User: A tryptophan, flanked by leucines and closely followed by two glutamates, stands out in one helix of my target, the asparagus pentatricopeptide repeat-containing protein At1g05600-like isoform X1. The binder is a nanobody.

Target sequence, possibly a single domain: MCNRGFRPTVGLYEKKIAALCDDKRVGDAVRALETEMKGRGCVPSVRVYDLIMGGFCKEGKAMRAAEMLKRMERQVGCVAKKESFEIVVNGLLGERKFVEASEVLEKMARRRYWAGGEVYSEVVRGLCCAGRRYEAVLWLEEMASQEKVPEVSAWSSLVSLVCVDHDSVQLSSCLDSVADD

Starting nanobody: EVQLVESGGGLVQPGGSLRLSCAASGRTSGISIMAWFRQAPGQEREFVAGIFWRLGITLYADSVRGRFTNSRDNSKNTLYLQMNSLRAEDTAVYYCAAAKLLFGSGPDDPSGYDYWGQGTLVTVSS

The two are predicted to dock like this:
Amino acid sequence: MCNRGFRPTVGLYEKKIAALCDDKRVGDAVRALETEMKGRGCVPSVRVYDLIMGGFCKEGKAMRAAEMLKRMERQVGCVAKKESFEIVVNGLLGERKFVEASEVLEKMARRRYWAGGEVYSEVVRGLCCAGRRYEAVLWLEEMASQEKVPEVSAWSSLVSLVCVDHDSVQLSSCLDSVADD
Amino acid sequence: EVQLVESGGGLVQPGGSLRLSCAASGRTSGISIMAWFRQAPGQEREFVAGIFWRLGITLYADSVRGRFTNSRDNSKNTLYLQMNSLRAEDTAVYYCAAAKLLFGSGPDDPSGYDYWGQGTLVTVSS
């Protein structure tokens, strides 16, 4: 709590950090959080973390954004929002870090934060490419459970991608499940 | 809270057949996988067969492939295991397991399952 009298407010740090991130100086934004905000007893807000994570993703450093999300989760009094997770998931997907994106998406699911269908579809395809087909099936199951199933043709494509290595009975059953919409 | 109750175990001669059932009750919405594990005396639990619940994709341990058939009845939330051509090495307590989220674990890893039944004994002997 740093917003007393002549001290910089959390809002002022948010503006400073936003400006630094816009100027592609995310490292300086992290220093402002670590040495200025925390050093003056200002508890970083979710918005400060979101700005820094967004900045890392724009610089192609989505893994650093994922580390920042973990730091936010460990900070008492700071509860990551759905948007916080989405920043990191989208950044990781943009860098084709599908396994890491699925791990963040799992944290979202446990908090009952539901991603858009495109995010699930991209994770399913990425996990299949990474040889993680059974994890991809779990995401298809989650999509069906949450009624986030895409259009029939897109759904059939995803289901076919995951079922290719199952025996013919299982493949047939998998394709039959597409008709449940 | 999900509750799993197995039935159908018993004594059978080599080459015989048994059908195990596992009824799931309670807050069963969101179950993504159900599986059969077995444990012989002095051994760790081993995966037998699994089924991804909504899509019906099944998996089998190599030791039972072609002899055992996993199936489900979604309307009754019941998992079945048809066991044919039983051998002495199939003797074990058979456990039903279920998970709502099974991330980071393979379907053959018992640590990934949240709910377990009490087990049903299958004995294959002359």
């Amino acid at each position: 709590m740093c917003n007393r009298g002549f001290r910089p407010t959390v809002g002022l740090y948010e503006k400073k950090i936003a400006a630094l991130c816009d100027d592609k100086r995310v490292g300086d934004a992290v220093r402002a959080l670590e040495t200025e905000m925390k050093g003056r007893g200002c508890v970083p807000s979710v918005r400060v973390y979101d700005l820094i994570m967004g900045g890392f993703c724009k610089e192609g450093k989505a893994m650093r954004a994922a580390e920042m999300l973990k730091r936010m989760e460990r900070q008492v009094g700071c509860v990551a929002k759905k948007e916080s997770f989405e920043i990191v998931v989208n950044g990781l997907l943009g860098e084709r870090k599908f396994v890491e994106a699925s791990e963040v998406l799992e944290k979202m699911a446990r908090r009952r934060y539901w991603a858009g269908g495109e995010v699930y579809s991209e994770v399913v395809r990425g996990l299949c490419c990474a040889g993680r087909r059974y994890e991809a099936v779990l995401w298809l199951e989650e999509m069906a459970s949450q009624e986030k199933v895409p259009e029939v043709s897109a759904w059939s494509s995803l289901v076919s991608l995951v079922c290719v290595d199952h025996d013919s009975v299982q493949l047939s059953s998998c394709l039959d499940s597409v008709a449940d919409d | 809270e999900v509750q799993l109750v197995e039935s159908g175990g018993g004594l059978v001669q080599p080459g015989g057949s048994l059908r195990l059932s596992c009824a799931a009750s309670g807050r069963t919405s969101g179950i993504s996988i159900m599986a059969w594990f077995r444990q012989a005396p002095g051994q760790e639990r081993e995966f037998v067969a699994g089924i991804f619940w909504r899509l019906g994709i099944t998996l089998y341990a190599d030791s039972v492939r072609g002899r055992f058939t996993n199936s489900r009845d979604n309307s009754k939330n019941t998992l079945y295991l048809q066991m044919n051509s039983l051998r002495a090495e199939d003797t074990a307590v058979y456990y039903c397991a279920a998970a709502k989220l099974l991330f980071g674990s393979g379907p053959d890893d018992p640590s990934g399952y949240d709910y377990w039944g009490q087990g049903t004994l299958v004995t294959v002997s002359s």

How should I read the candidates?

Model: All structures and binding effects here are computed, not measured in a laboratory. Each candidate is made from the best design so far, the template, and compared with it. The first template is the starting nanobody, which the model cannot place reliably on the target. Residues are numbered sequentially along each chain, without an antibody numbering scheme.

User: What does mutating the binder's Gly104 to Leu, in the CDR3 loop, do?

Model: Predicted binding is about the same. Leucine adds a hydrophobic side chain where there was none, but the placement stays uncertain, so the template is unchanged.

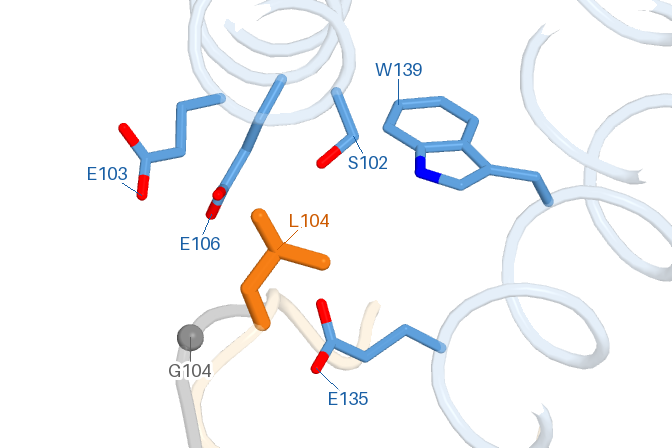
Gly104 to Leu near target Glu103, Glu106 and Trp139, with the old residue in gray, the new in orange and the target's residues in blue. In every panel, a dashed line is a polar contact in that particular model; the text counts only contacts that most of the models share.

User: And Pro107 to Phe, in the same loop?

Model: It is roughly level with the template by the score. The new ring rests against the target's Tyr134, a plausible aromatic pairing, but this brings no clear gain and is not kept.

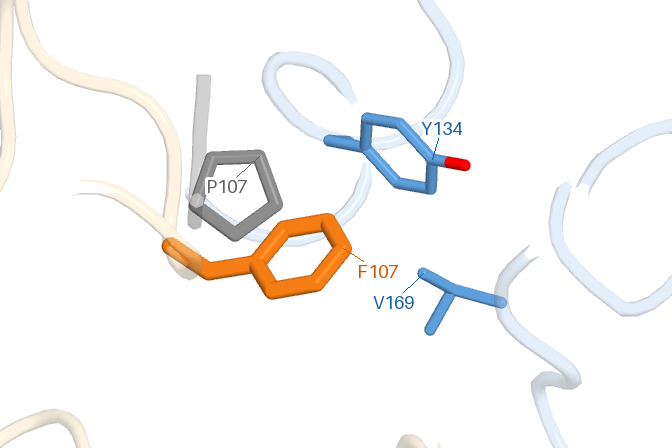
Pro107 to Phe, with target Tyr134 and Val169.

User: What about Phe52 to His, in CDR2?

Model: This candidate is predicted to bind worse. Histidine is smaller and more polar, so the position may prefer a hydrophobic ring, though neither design has a dependable pose to show it.

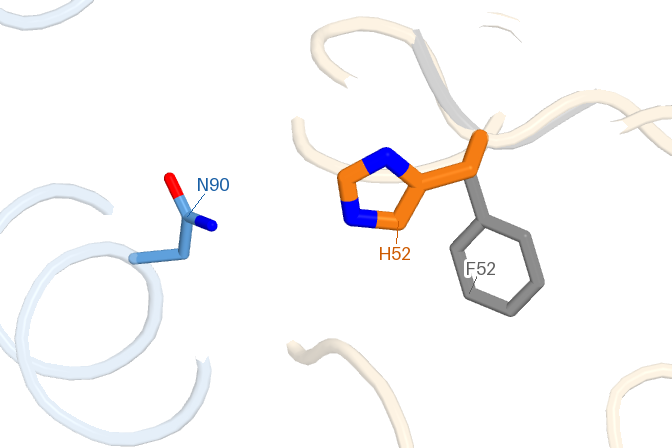
Phe52 to His, with the old binder laid onto the new pose and target Asn90 drawn.

User: How about Arg54 to Pro in CDR2, with Phe103 to Tyr in CDR3?

Model: The pair is expected to make a weaker binder. Proline removes a charge and constrains the backbone, while tyrosine adds a hydroxyl. With both changed and no trustworthy placement, neither can be singled out.

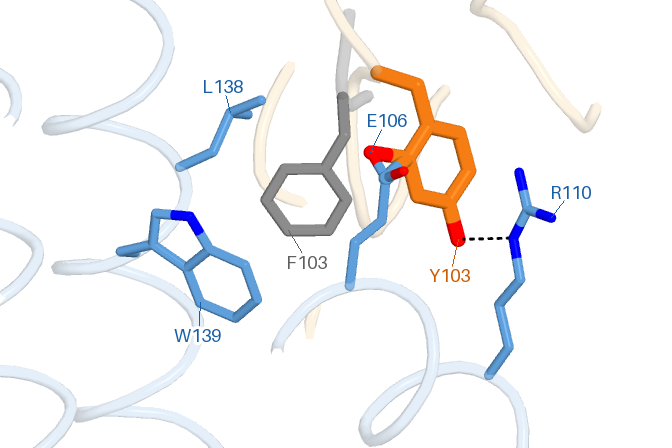
Phe103 to Tyr, with target Glu106, Arg110, Leu138 and Trp139.

User: What happens with Ile57 to Thr in CDR2, plus Pro107 to Leu?

Model: The result is inferior by the score. Threonine makes position 57 smaller and more polar, and leucine frees the backbone at 107. The pose remains unresolved, so no contacts explain the loss.

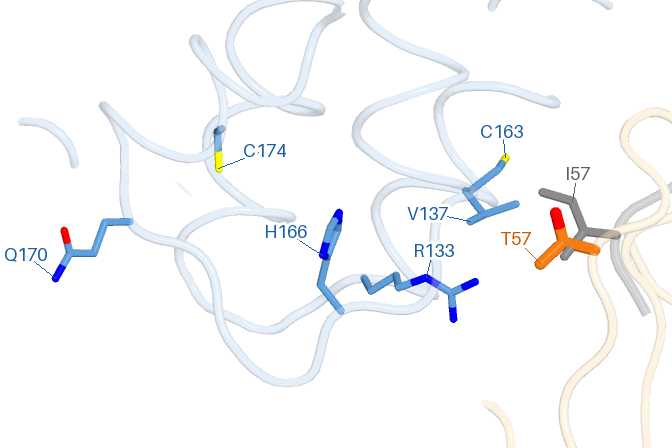
Ile57 to Thr, with target residues including Val137, Cys163 and Cys174.

User: And Leu101 to Phe, in CDR3?

Model: The model finds it about as likely to bind as the template. The larger side chain only grazes the target's Arg110, and the mutation is set aside.

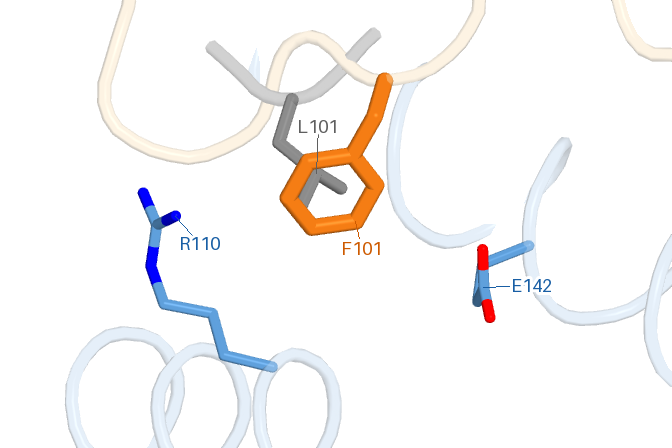
Leu101 to Phe, with target Arg110 and Glu142.

User: What does Trp53 to Leu do in CDR2?

Model: It leaves predicted binding essentially unchanged. Leucine just brushes the target's Glu141, and losing the large indole ring has no evident cost or benefit. The starting design remains the template.

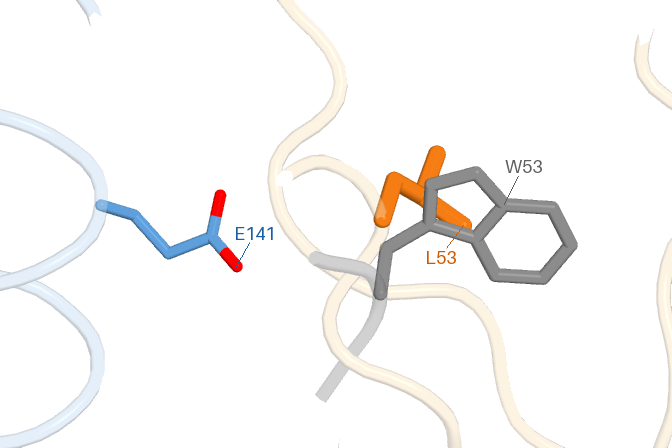
Trp53 to Leu, with target Glu141.

User: What about Leu55 to Val, also in CDR2?

Model: This candidate is predicted to bind more tightly, and it becomes the template. The nanobody now has a defined pose, with Val55 nestled against the target's Leu140 and Trp155 and its backbone hydrogen-bonded to Glu141. A shorter hydrophobic side chain may let the loop approach closely enough for both interactions.

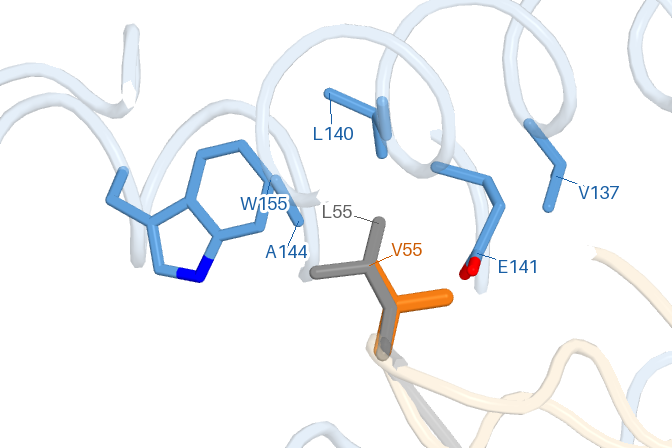
Leu55 to Val, with the old binder laid onto the new pose and target Leu140, Glu141 and Trp155 among the residues drawn.

User: And Val55 to Pro?

Model: It is predicted to bind far worse. The model can no longer place the binder with confidence, so valine's contacts with target Leu140, Trp155 and Glu141 have no clear counterpart. Proline is similar in size but lacks a backbone NH and restricts the loop's shape, either of which could disrupt the hydrogen bond. Val55 stays.

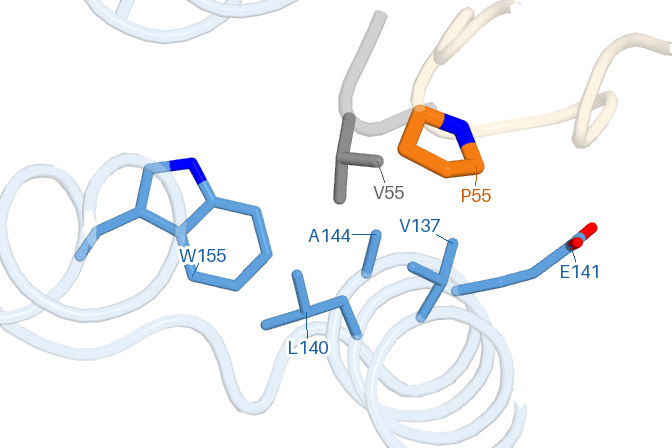
Val55 to Pro, with target residues including Leu140, Glu141 and Trp155.

User: How does Phe52 to Tyr fare?

Model: It is less likely to bind, by the model. Phenylalanine lies against the target's Val137 and Leu138, whereas tyrosine keeps only Val137. The binder's Ile57 also loses target Cys163, although the binder's Tyr60 picks up target Ser172. Together with the histidine result, this suggests that polar groups on the ring suit this hydrophobic patch poorly. Phe52 is retained.

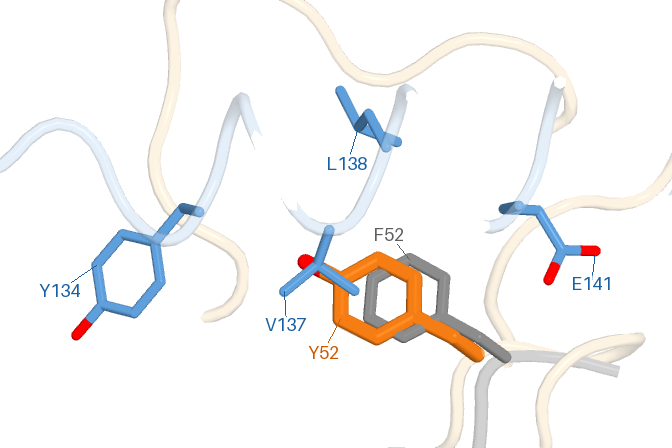
Phe52 to Tyr, with target Tyr134, Val137, Leu138 and Glu141.

User: What about Arg54 to Asn, together with Gly112 to Asp in CDR3?

Model: The combination is expected to be a stronger binder, and both mutations enter the template. Arginine forms a salt bridge with the target's Glu141. Asparagine replaces it with a hydrogen bond, while keeping the backbone hydrogen bond to that glutamate and the packing against Glu141, Ala144 and Ser145. The pose shifts, bringing the binder's Phe52 onto target Tyr134 and its Val55 against Glu141.

The salt bridge therefore seems dispensable, and a compact amide may let the loop seat better. Position 112 makes no lasting target contact as either residue, but it could act indirectly, so the gain belongs to the pair.

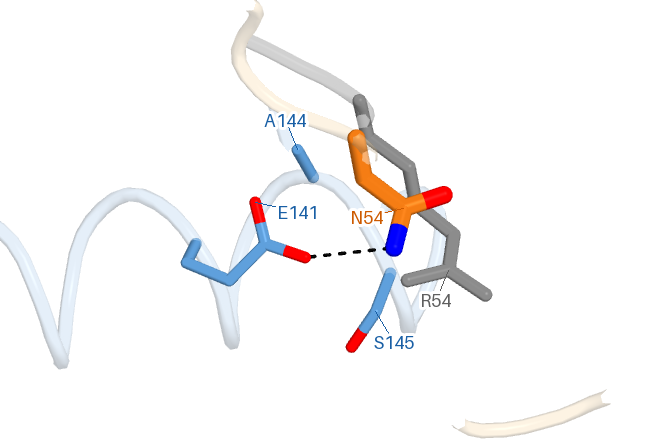
Arg54 to Asn, with target Glu141, Ala144 and Ser145.

User: And Gly56 to Asn, in CDR2?

Model: The model predicts that it binds more weakly. Glycine has no persistent contact with the target, while asparagine hydrogen-bonds to the target's Ser177, and the pose moves. The new bond does not explain the loss. Perhaps the loop needs glycine's small size or backbone freedom here, and the template keeps it.

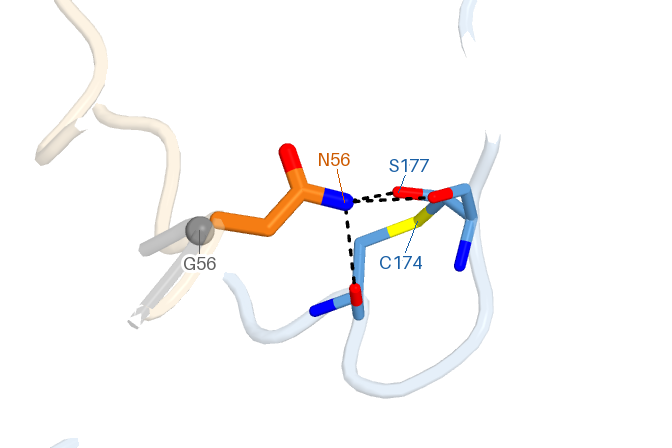
Gly56 to Asn, with target Cys174 and Ser177.

User: What does Pro107 to Met do?

Model: It is superior by the score and is carried forward. Proline already touches the target's Tyr134, and methionine keeps that packing while adding a backbone hydrogen bond to it. As the pose adjusts, the binder's Leu59 also reaches Tyr134, and its Phe103 meets target Glu142.

A freer backbone and a pliable side chain may help CDR3 settle. Removing proline is no guarantee, since phenylalanine here makes no clear difference and leucine is part of a pair that scores lower, though both are made on the starting design.

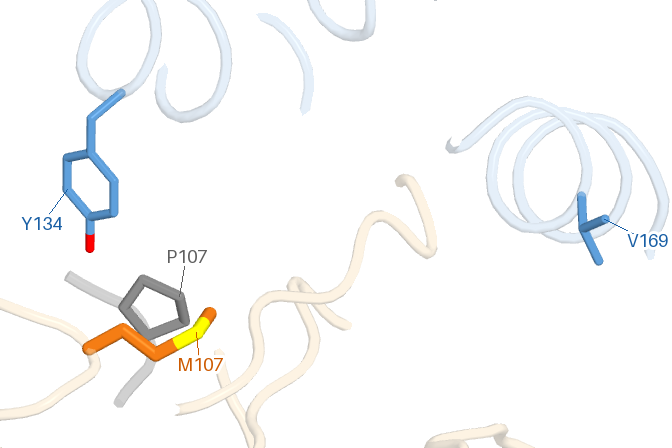
Pro107 to Met, with target Tyr134 and Val169.

User: How about Ile57 to Leu?

Model: This candidate is expected to be a much weaker binder. Isoleucine sits against the target's Val137 and Cys163. Leucine keeps both and adds Cys174, with a shift in pose, so lost contacts at this position cannot account for the drop. The two residues are isomers, which suggests that shape matters: isoleucine branches nearer the backbone and may fit the patch or support the loop better. The template is unchanged.

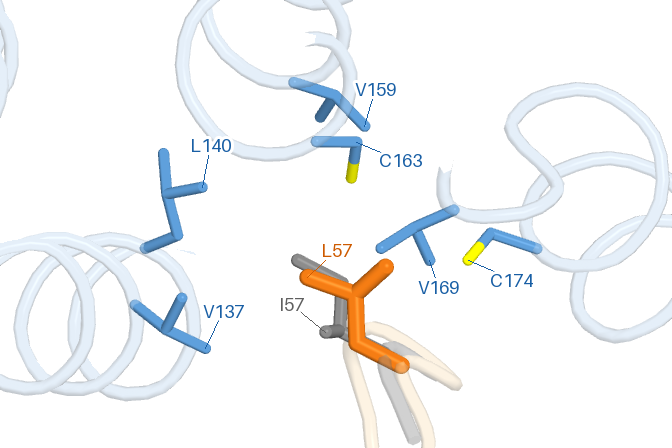
Ile57 to Leu, with target residues including Val137, Cys163 and Cys174.

User: And Ile57 to Asp with Thr58 to Val, both in CDR2?

Model: The pair is far inferior by the score. In the template, Ile57 covers target Val137 and Cys163, while Thr58 only skims target Gln170. The candidate has no reliable pose at all. Putting a charge against a hydrophobic patch is a plausible cause, but the valine's share cannot be separated out. Neither mutation is kept.

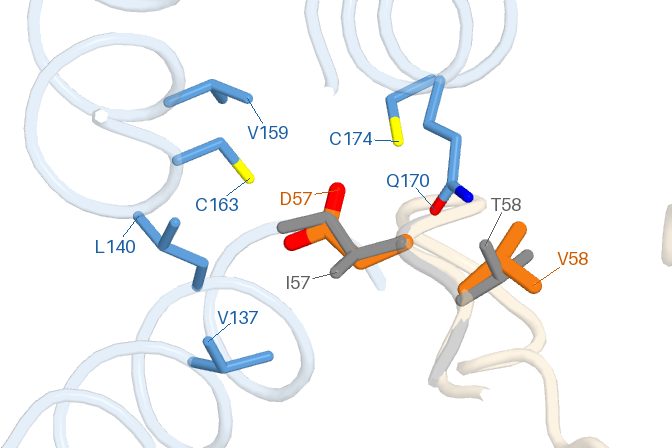
Ile57 to Asp and Thr58 to Val, laid onto the template's pose, with target residues including Val137, Cys163 and Gln170.

User: Which design is best overall?

Model: It is the one carrying Arg54 to Asn, Leu55 to Val, Pro107 to Met and Gly112 to Asp. It is predicted to bind far better than the start, with moderate confidence in the modelled interface.

Final nanobody: EVQLVESGGGLVQPGGSLRLSCAASGRTSGISIMAWFRQAPGQEREFVAGIFWNVGITLYADSVRGRFTNSRDNSKNTLYLQMNSLRAEDTAVYYCAAAKLLFGSGMDDPSDYDYWGQGTLVTVSS

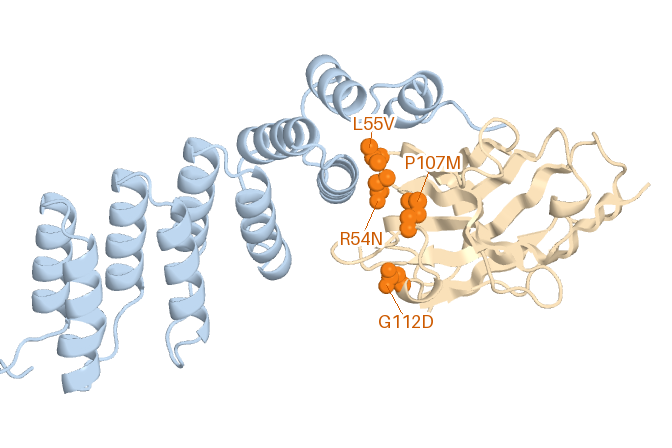
The whole final complex, with the target pale blue, the binder pale orange and the side chains that differ from the start as orange spheres.

User: What does this target want from a binder?

Model: The predictions favor close hydrophobic packing along the target helix from Tyr134 to Ser145, with hydrogen bonds to Glu141 and Tyr134.

In the binder's CDR2, that means a nonpolar ring at 52, over target Tyr134, Val137, Leu138 and Glu141, and a compact valine at 55, against Leu140 and Trp155. Isoleucine suits 57, beside Val137 and Cys163. The backbones at 54 and 55 both bond to Glu141, and a neutral asparagine serves at 54, though it is only tested alongside Asp112.

In CDR3, a flexible methionine at 107 is favored next to target Tyr134, which the binder's Leu59 also touches. The binder's Leu102 and Phe103 cover target Leu138 and Glu142, with Phe103 extending to Trp139 and Glu106, but no single mutation tests their importance.

The predictions argue against polar rings at 52, proline at 55, asparagine in place of Gly56, and leucine at 57. Polar or charged residues at 57 also look unfavorable, although they appear only in pairs. On this surface, an added contact counts for less in the model than a side chain whose shape appears to let the whole loop fit.